Side-chain changes in an antibody Fv modelled against a Sphingomonas DUF2635 protein

A surface made of loops and a short helical stretch poses a mixed chemical problem, because charged side chains, exposed backbone, and proline and aromatic rings all lie within reach of one binder. The target here was a DUF2635 domain-containing protein from Sphingomonas, possibly a single domain of it, and the binder was an antibody Fv. All structures and binding outcomes described here came from computation, and none was measured.

Target sequence: MSDRRFIKPAPGLSVHDPETGRPLVPQGRGVAWNSWWQRRWNDRDVIATTEAEIAAAEKAAEKAAAKAATKPAEGSTEQ

Starting design: VH: EVQLVQSGAEVKKPGASVKVSCKASGFIFTDYAMHWVRQRPGQGLEWIGWIEPGKGNAMFDPKFQGKARITVDASISTAYLELSRLRSDDTAVYYCSRENLKYWGQGTLVTVSS VL: AVVMTQTPLSLPVTLGQPASISCKSSQSLVNSDGNTYLNWFQQRPGQSPKRLIYLASKRYSGVPDRFSGSGSGTDFTLKISRVEAEDLGVYYCWQSLEEPYTFGQGTKLEIK

Backbone model:
Amino acid sequence: MSDRRFIKPAPGLSVHDPETGRPLVPQGRGVAWNSWWQRRWNDRDVIATTEAEIAAAEKAAEKAAAKAATKPAEGSTEQ
Amino acid sequence: EVQLVQSGAEVKKPGASVKVSCKASGFIFTDYAMHWVRQRPGQGLEWIGWIEPGKGNAMFDPKFQGKARITVDASISTAYLELSRLRSDDTAVYYCSRENLKYWGQGTLVTVSS
Amino acid sequence: AVVMTQTPLSLPVTLGQPASISCKSSQSLVNSDGNTYLNWFQQRPGQSPKRLIYLASKRYSGVPDRFSGSGSGTDFTLKISRVEAEDLGVYYCWQSLEEPYTFGQGTKLEIK
Repeated sequence: MSDRRFIKPAPGLSVHDPETGRPLVPQGRGVAWNSWWQRRWNDRDVIATTEAEIAAAEKAAEKAAAKAATKPAEGSTEQ
Repeated sequence: EVQLVQSGAEVKKPGASVKVSCKASGFIFTDYAMHWVRQRPGQGLEWIGWIEPGKGNAMFDPKFQGKARITVDASISTAYLELSRLRSDDTAVYYCSRENLKYWGQGTLVTVSS
Repeated sequence: AVVMTQTPLSLPVTLGQPASISCKSSQSLVNSDGNTYLNWFQQRPGQSPKRLIYLASKRYSGVPDRFSGSGSGTDFTLKISRVEAEDLGVYYCWQSLEEPYTFGQGTKLEIK
């Protein structure tokens, strides 16, 4: 793919992903740019992100899930 | 202007089926998923499911699995909700709403009575 | 499924006075993007629902500033600073974080 862009839903929006038939994941993904995605962009349904930001968000989610599984009942959160 | 216009009220007997339509205008139909929401008399809103119009994939709240079917006919910009084996507690107003629930149809009353 | 619990279910009000509606979720509505996927809808009598609030606290265009949303995690509040006659109807919280998307039971705002 020569025109690959990294996008995610604008905050608070759900955008279906035509490749998967499911909602686009909130951290986003790389997509082959086409007129369908251009219309999402023009409608401000999606915003730009980066491969690094997607990877960081996925790591943060994994860390939060692991910490929540071990959290005391009175629980404060630690990073 | 975005509009969602639903089919008229239906009266059905228990055991029958009904198919409610939702005709869309003012946007490219295949750009947005369509949701269905019901509201039983004197009760709150219940999400039924949604359909993405490209592949025709539908997702449902588990309590509607096997009761509801959601389909689209993109050639006429129309989404459908089909309910089978109707019971009196399926009596409700059924709404369609575009992805993100920003635009709503006017609702379709389905009454199931003997 | 995420259970959404509203209190009160009926809220008698006097015009010009404040109103406050509570919504609690059975699990956190904070997404991996740091945003809170809690929404509020208004349904006036005989009408389809209308969006008021998204991301717990942000108003949709055209929503009067007397409506404010607050909260995070699992506890949320919708406030109306001065109730007007047009505000009567039923208010629903709705979580848009994960399927099945779920509504609260509704809170009916009605004249005392």

Residues are numbered sequentially along each chain, without an antibody numbering scheme. Binder residues are marked heavy-chain or light-chain, and all others belong to the target. Each variant was built on the working design, the best one up to that point, and compared with it.

The first variant carried heavy-chain G54F, in CDR-H2, where the glycine had made no steady contact with the target. Predicted binding was much stronger. The new phenylalanine packed against Pro18, and heavy-chain Glu99 gained a hydrogen bond to Ser14, although heavy-chain Met59 drew back from Arg22. Aromatic rings stack well on proline, so the gain probably came from covering nonpolar surface that glycine could not reach. This variant became the working design.

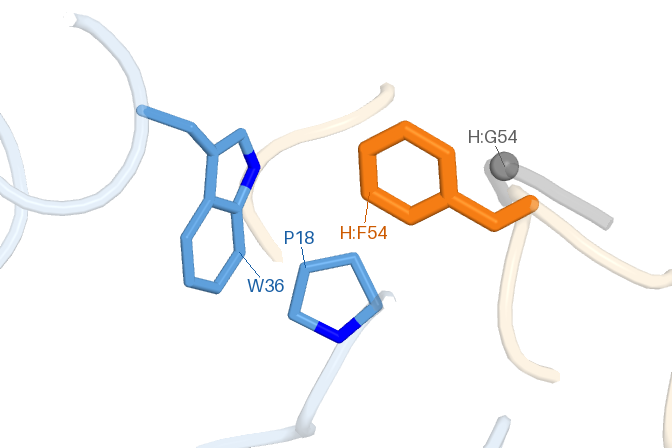
Heavy-chain G54F near Pro18 and Trp36, with the old side chain in gray, the new one in orange and target residues in blue. Only one of the repeated predictions is pictured each time, with dashes for its possible hydrogen bonds; the description keeps to bonds found in a majority of the models.

Heavy-chain K55L replaced the neighboring lysine, which lay against Glu19, Thr20 and Gly21. The change was predicted to be tolerated, with no clear gain, and was not kept. Leucine only grazed the stretch from Pro18 to Gly21, suggesting that a positive charge was dispensable here despite the nearby glutamate.

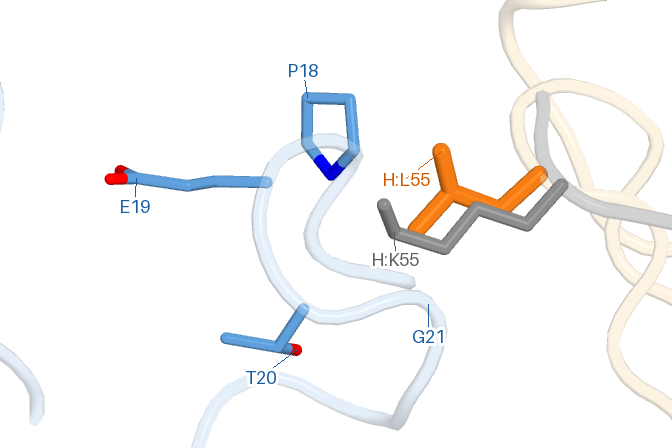
Heavy-chain K55L beside Pro18, Glu19, Thr20 and Gly21.

In CDR-H1, heavy-chain D31S removed an aspartate that formed salt bridges with Arg39 and Arg40 and a hydrogen bond to Trp36. This variant was predicted to bind far more weakly. Serine hydrogen-bonded to Arg39 and, through its backbone, to Arg40. Heavy-chain Tyr32 and Glu99 also picked up contacts with Arg40, while the latter lost its bond to Ser14. These new contacts apparently could not replace a carboxylate set against adjacent arginines.

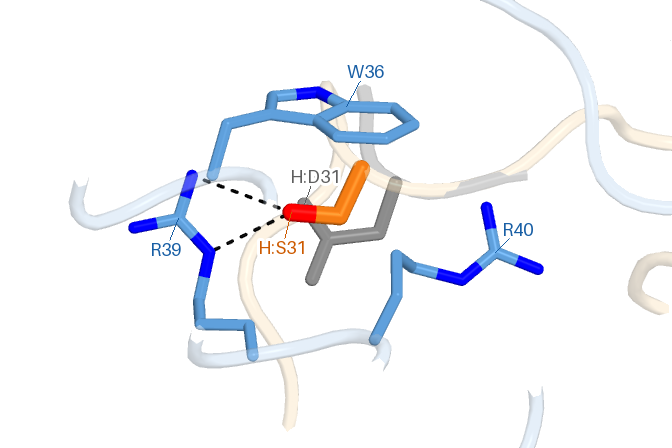
Heavy-chain D31S with Trp36, Arg39 and Arg40.

Heavy-chain D31N exchanged the same salt-bridging aspartate for its amide. The change was predicted to be severely damaging, and the complex could not be modelled with confidence. Since asparagine keeps nearly the size and shape of aspartate, the two substitutions together pointed to the negative charge as the important property.

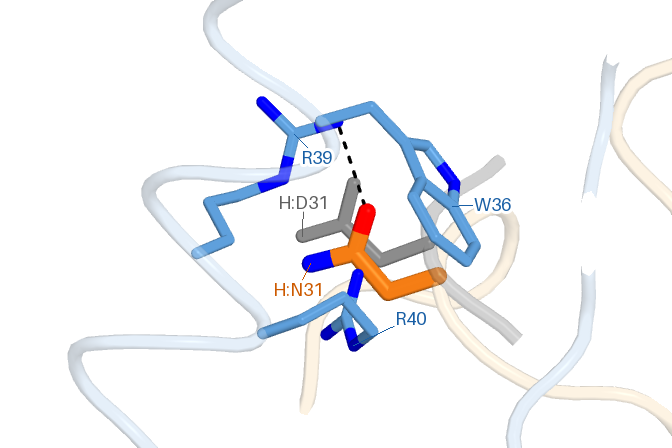
Heavy-chain D31N with Trp36, Arg39 and Arg40.

Another variant combined heavy-chain E52F+N100D. The glutamate had packed on His16 and Gly21, while the asparagine, in CDR-H3, had rested on Leu13 and Ser14 and hydrogen-bonded to the Ser14 backbone. Predicted binding was essentially unchanged, and the working design stood. The phenylalanine spread across His16, Asp17, Pro18, Gly21 and Trp36, but the aspartate held no steady contact, and hydrogen bonds to Trp36 and the Gly12 backbone were lost elsewhere. A gain at one position may have offset a loss at the other, though neither change was tested alone.

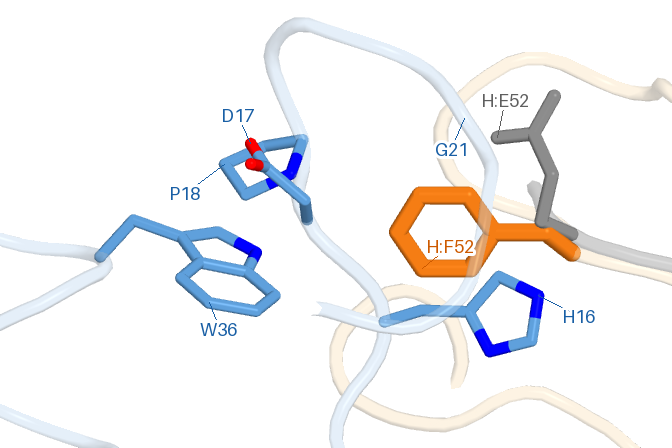
Heavy-chain E52F among His16, Asp17, Pro18, Gly21 and Trp36.

Heavy-chain Y32R replaced a CDR-H1 tyrosine that hydrogen-bonded to Asp43 and Asp45. Predicted binding was much weaker, and no reliable placement of the Fv emerged. Arginine might seem a natural partner for aspartates, but it would also bring positive charge near Arg40 and give up the rigid ring that positioned the hydroxyl. Either could have contributed.

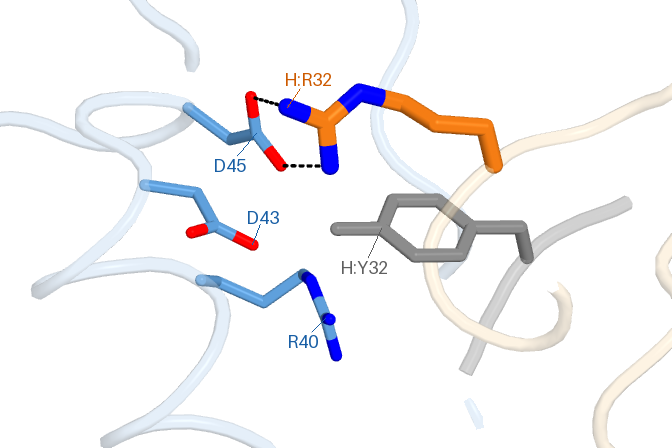
Heavy-chain Y32R near Arg40, Asp43 and Asp45.

Heavy-chain M59K altered a CDR-H2 methionine that by then only brushed Arg22. The modelled interface deteriorated sharply. The lysine sat close to Arg22, making repulsion between like charges the likely cause. Heavy-chain Thr30 also lost its backbone hydrogen bond to Trp36, and heavy-chain Glu99 its packing on Val15. Even a position with little contact could evidently be sensitive to charge.

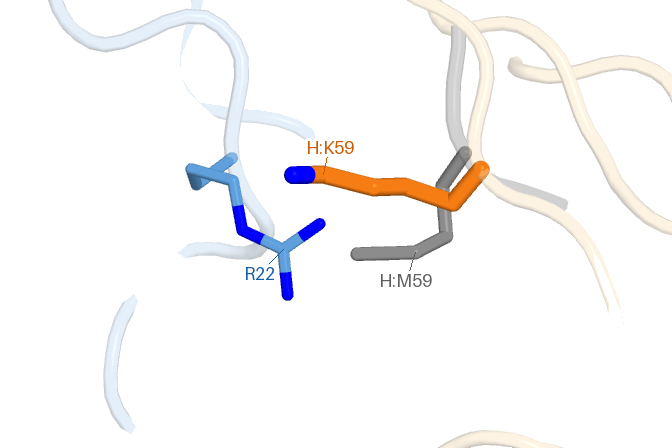
Heavy-chain M59K beside Arg22.

Heavy-chain K55R+N100L changed both the lysine lying along Glu19 to Gly21 and the asparagine bonded to the Ser14 backbone. The pair was predicted to weaken binding greatly, leaving no dependable model of the complex. Leucine cannot make the hydrogen bond that asparagine had supplied, and the bulkier arginine may have fitted poorly, but their effects could not be separated.

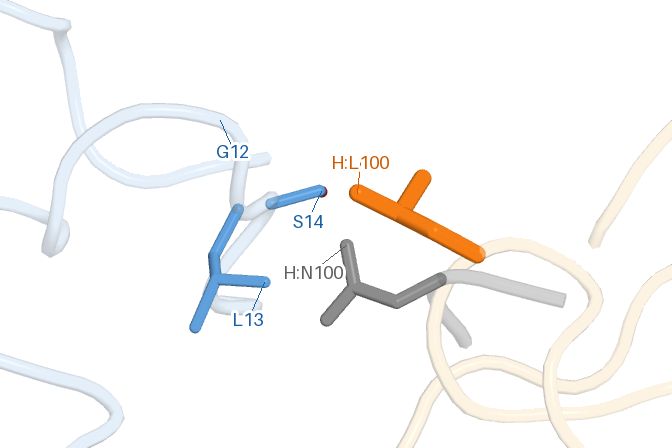
Heavy-chain N100L near Gly12, Leu13 and Ser14, with the variant laid onto the earlier design's pose.

Heavy-chain K55N placed a short polar residue where the lysine packed on Glu19, Thr20 and Gly21. This variant was predicted to bind more weakly. Asparagine formed a hydrogen bond to the Pro18 backbone, but contacts elsewhere with Trp36, Arg22 and His16 were lost. Given that leucine had been tolerated, some hydrocarbon bulk may have mattered more at this position than charge or hydrogen bonding.

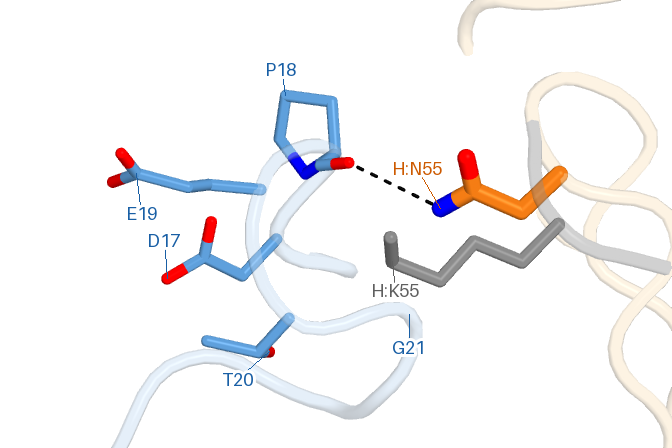
Heavy-chain K55N beside the loop from Asp17 to Gly21.

Heavy-chain E52F was then paired with light-chain N35Y, in CDR-L1. The glutamate had contacted His16 and Gly21, and the asparagine had made only glancing contact with Pro11. The modelled interface improved, and this variant became the working design. The phenylalanine again covered His16, Asp17, Pro18, Gly21 and Trp36, and the tyrosine packed on Pro11. The added nonpolar contact presumably outweighed the loss of heavy-chain Trp50 packing on Arg22 and Pro23 and of the heavy-chain Thr30 bond to Trp36. The credit belonged to the pair, as neither change was isolated.

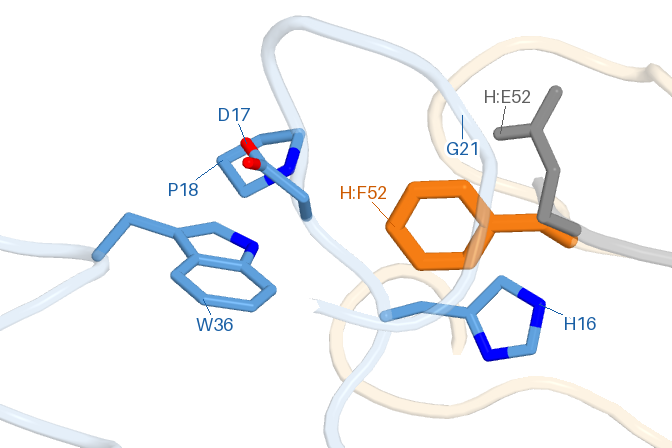
Heavy-chain E52F with His16, Asp17, Pro18, Gly21 and Trp36.

Light-chain Y35L replaced the newly introduced tyrosine on Pro11. Predicted binding stayed about the same, so tyrosine was retained. Leucine also packed on Pro11, suggesting that a nonpolar surface sufficed without an aromatic ring. Light-chain Ser32 gained contact with Ala61, while light-chain Tyr37 lost its hydrogen bond to the Gly12 backbone.

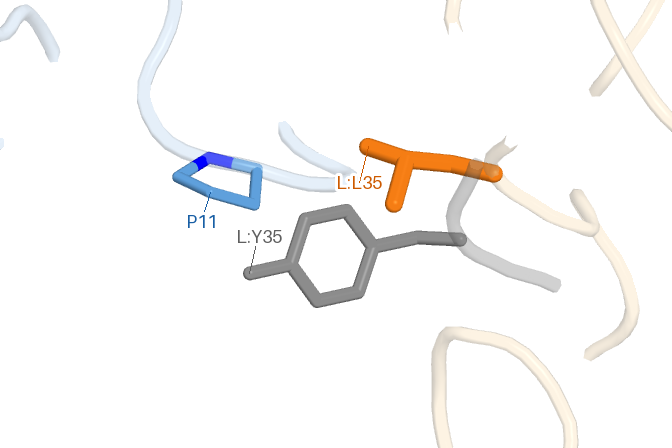
Light-chain Y35L beside Pro11.

In CDR-L3, light-chain E99S removed a salt bridge to Arg22. The change was predicted to be tolerated but brought no advantage and was not adopted. The serine hydrogen-bonded to Ser76 in the target's tail, heavy-chain Ala58 met Gln79, and heavy-chain Trp50 regained Arg22. Either these contacts compensated or the salt bridge had contributed little. The tail may well be flexible, so contacts with it deserved caution.

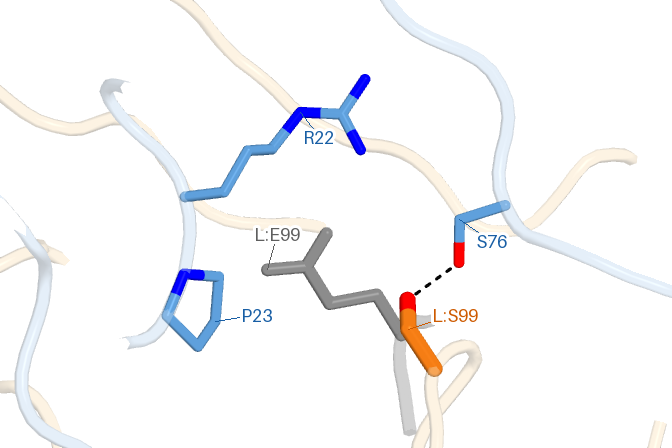
Light-chain E99S with Arg22, Pro23 and Ser76.

Heavy-chain I28D+F52M replaced a CDR-H1 isoleucine that packed on Arg39 and the phenylalanine that spanned the His16 loop and Trp36. Predicted binding was weaker. The aspartate scarcely reached Arg39 and formed no salt bridge, while methionine kept His16 and Gly21 but gave up Asp17, Pro18 and Trp36. Reduced packing at either position, or both, could explain the result.

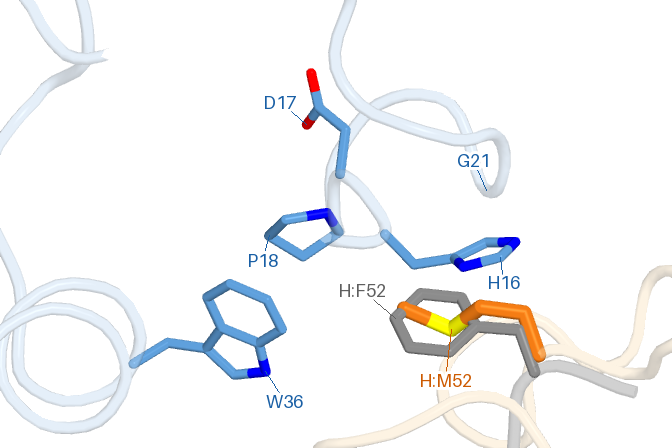
Heavy-chain F52M among His16, Asp17, Pro18, Gly21 and Trp36.

Heavy-chain E99L changed the CDR-H3 glutamate that hydrogen-bonded to Ser14 and to both the side chain and backbone of His16. It was predicted to be damaging. Leucine found no steady contact, and a new hydrogen bond from heavy-chain Tyr32 to Arg40 did not make up the difference. This part of the loop appeared to need a hydrogen-bond acceptor.

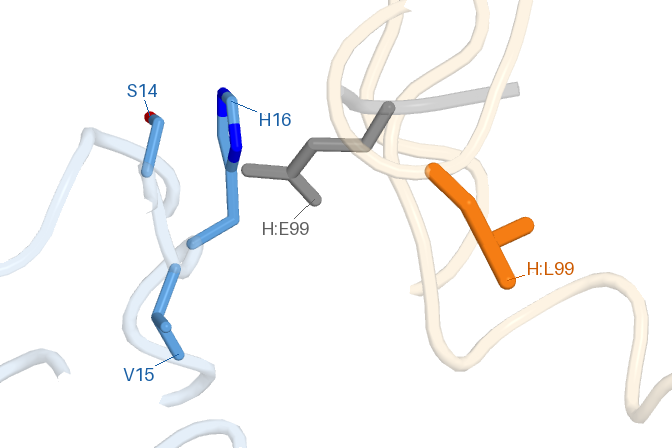
Heavy-chain E99L near Ser14, Val15 and His16.

Heavy-chain D31S+E99K removed both the carboxylate facing Arg39 and Arg40 and the one facing Ser14 and His16. The variant was predicted to bind more weakly. Serine made only slight contact with Trp36 and the arginines, and lysine merely grazed Asp45. The result agreed with the earlier substitutions at both positions, although the contacts did not explain why the penalty was milder than that of heavy-chain D31S alone in the previous working design.

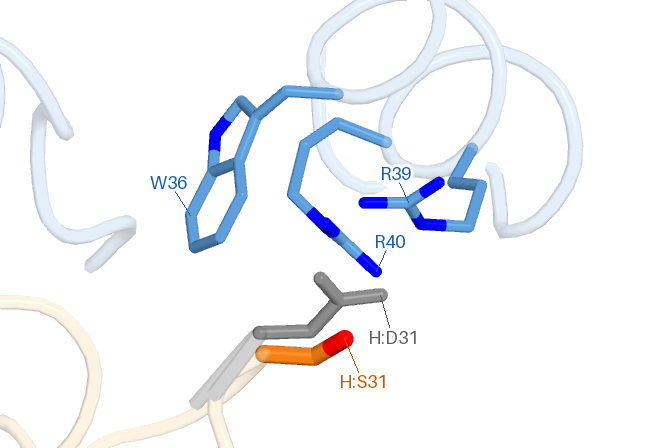
Heavy-chain D31S shown with Trp36, Arg39 and Arg40.

Light-chain S32R+Y35L changed a CDR-L1 serine that barely reached Pro26 and the tyrosine on Pro11. The modelled interface neither improved nor deteriorated appreciably, and the pair was not kept. Arginine packed on Ala61 and leucine again covered Pro11, while light-chain Asn31 lost Pro26 and light-chain Tyr37 lost its bond to Gly12. This edge of the interface seemed comparatively permissive.

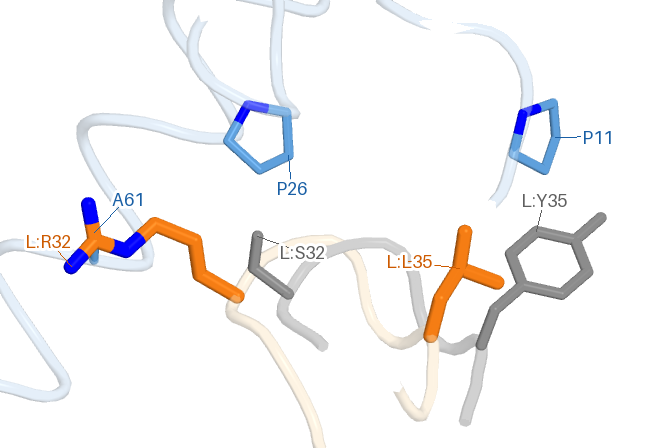
Light-chain S32R+Y35L with Pro11, Pro26 and Ala61.

The best design overall carried heavy-chain E52F+G54F and light-chain N35Y. It was predicted to bind far more tightly than the starting design, and its interface was modelled with confidence.

Final design: VH: EVQLVQSGAEVKKPGASVKVSCKASGFIFTDYAMHWVRQRPGQGLEWIGWIFPFKGNAMFDPKFQGKARITVDASISTAYLELSRLRSDDTAVYYCSRENLKYWGQGTLVTVSS VL: AVVMTQTPLSLPVTLGQPASISCKSSQSLVNSDGYTYLNWFQQRPGQSPKRLIYLASKRYSGVPDRFSGSGSGTDFTLKISRVEAEDLGVYYCWQSLEEPYTFGQGTKLEIK

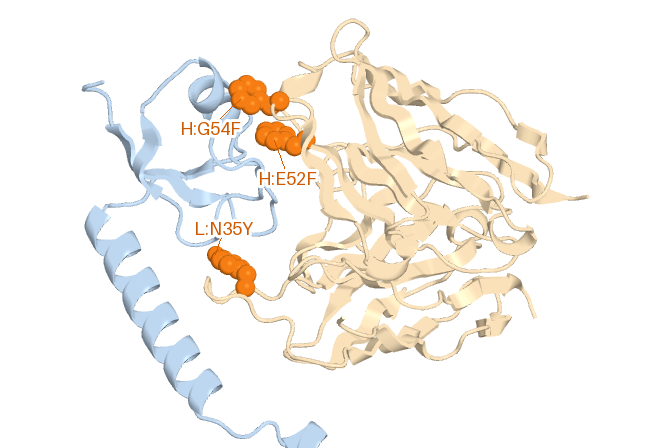
The whole final complex, with the target in pale blue, the binder in pale orange and side chains that differ from the start as orange spheres.

Taken together, the predictions favored nonpolar packing around a preserved set of polar contacts. The clearest gain came from an aromatic ring at heavy-chain position 54, which in the final model touched Pro18 and Trp36. Phenylalanine at heavy-chain position 52, over the same patch, and tyrosine at light-chain position 35, over Pro11, were favored as a pair, with leucine an acceptable substitute for the tyrosine. The polar contacts were best served by a negative charge at heavy-chain position 31 for Arg39 and Arg40, tyrosine at heavy-chain position 32 for Asp43 and Asp45, and glutamate at heavy-chain position 99 for Ser14 and His16. Heavy-chain position 55 accepted lysine or leucine, and keeping heavy-chain Ile28 and Asn100 was prudent, though they were changed only in pairs. The predictions argued against neutralizing either heavy-chain Asp31 or Glu99, placing arginine at heavy-chain position 32 or asparagine at heavy-chain position 55, and bringing a positive charge close to Arg22.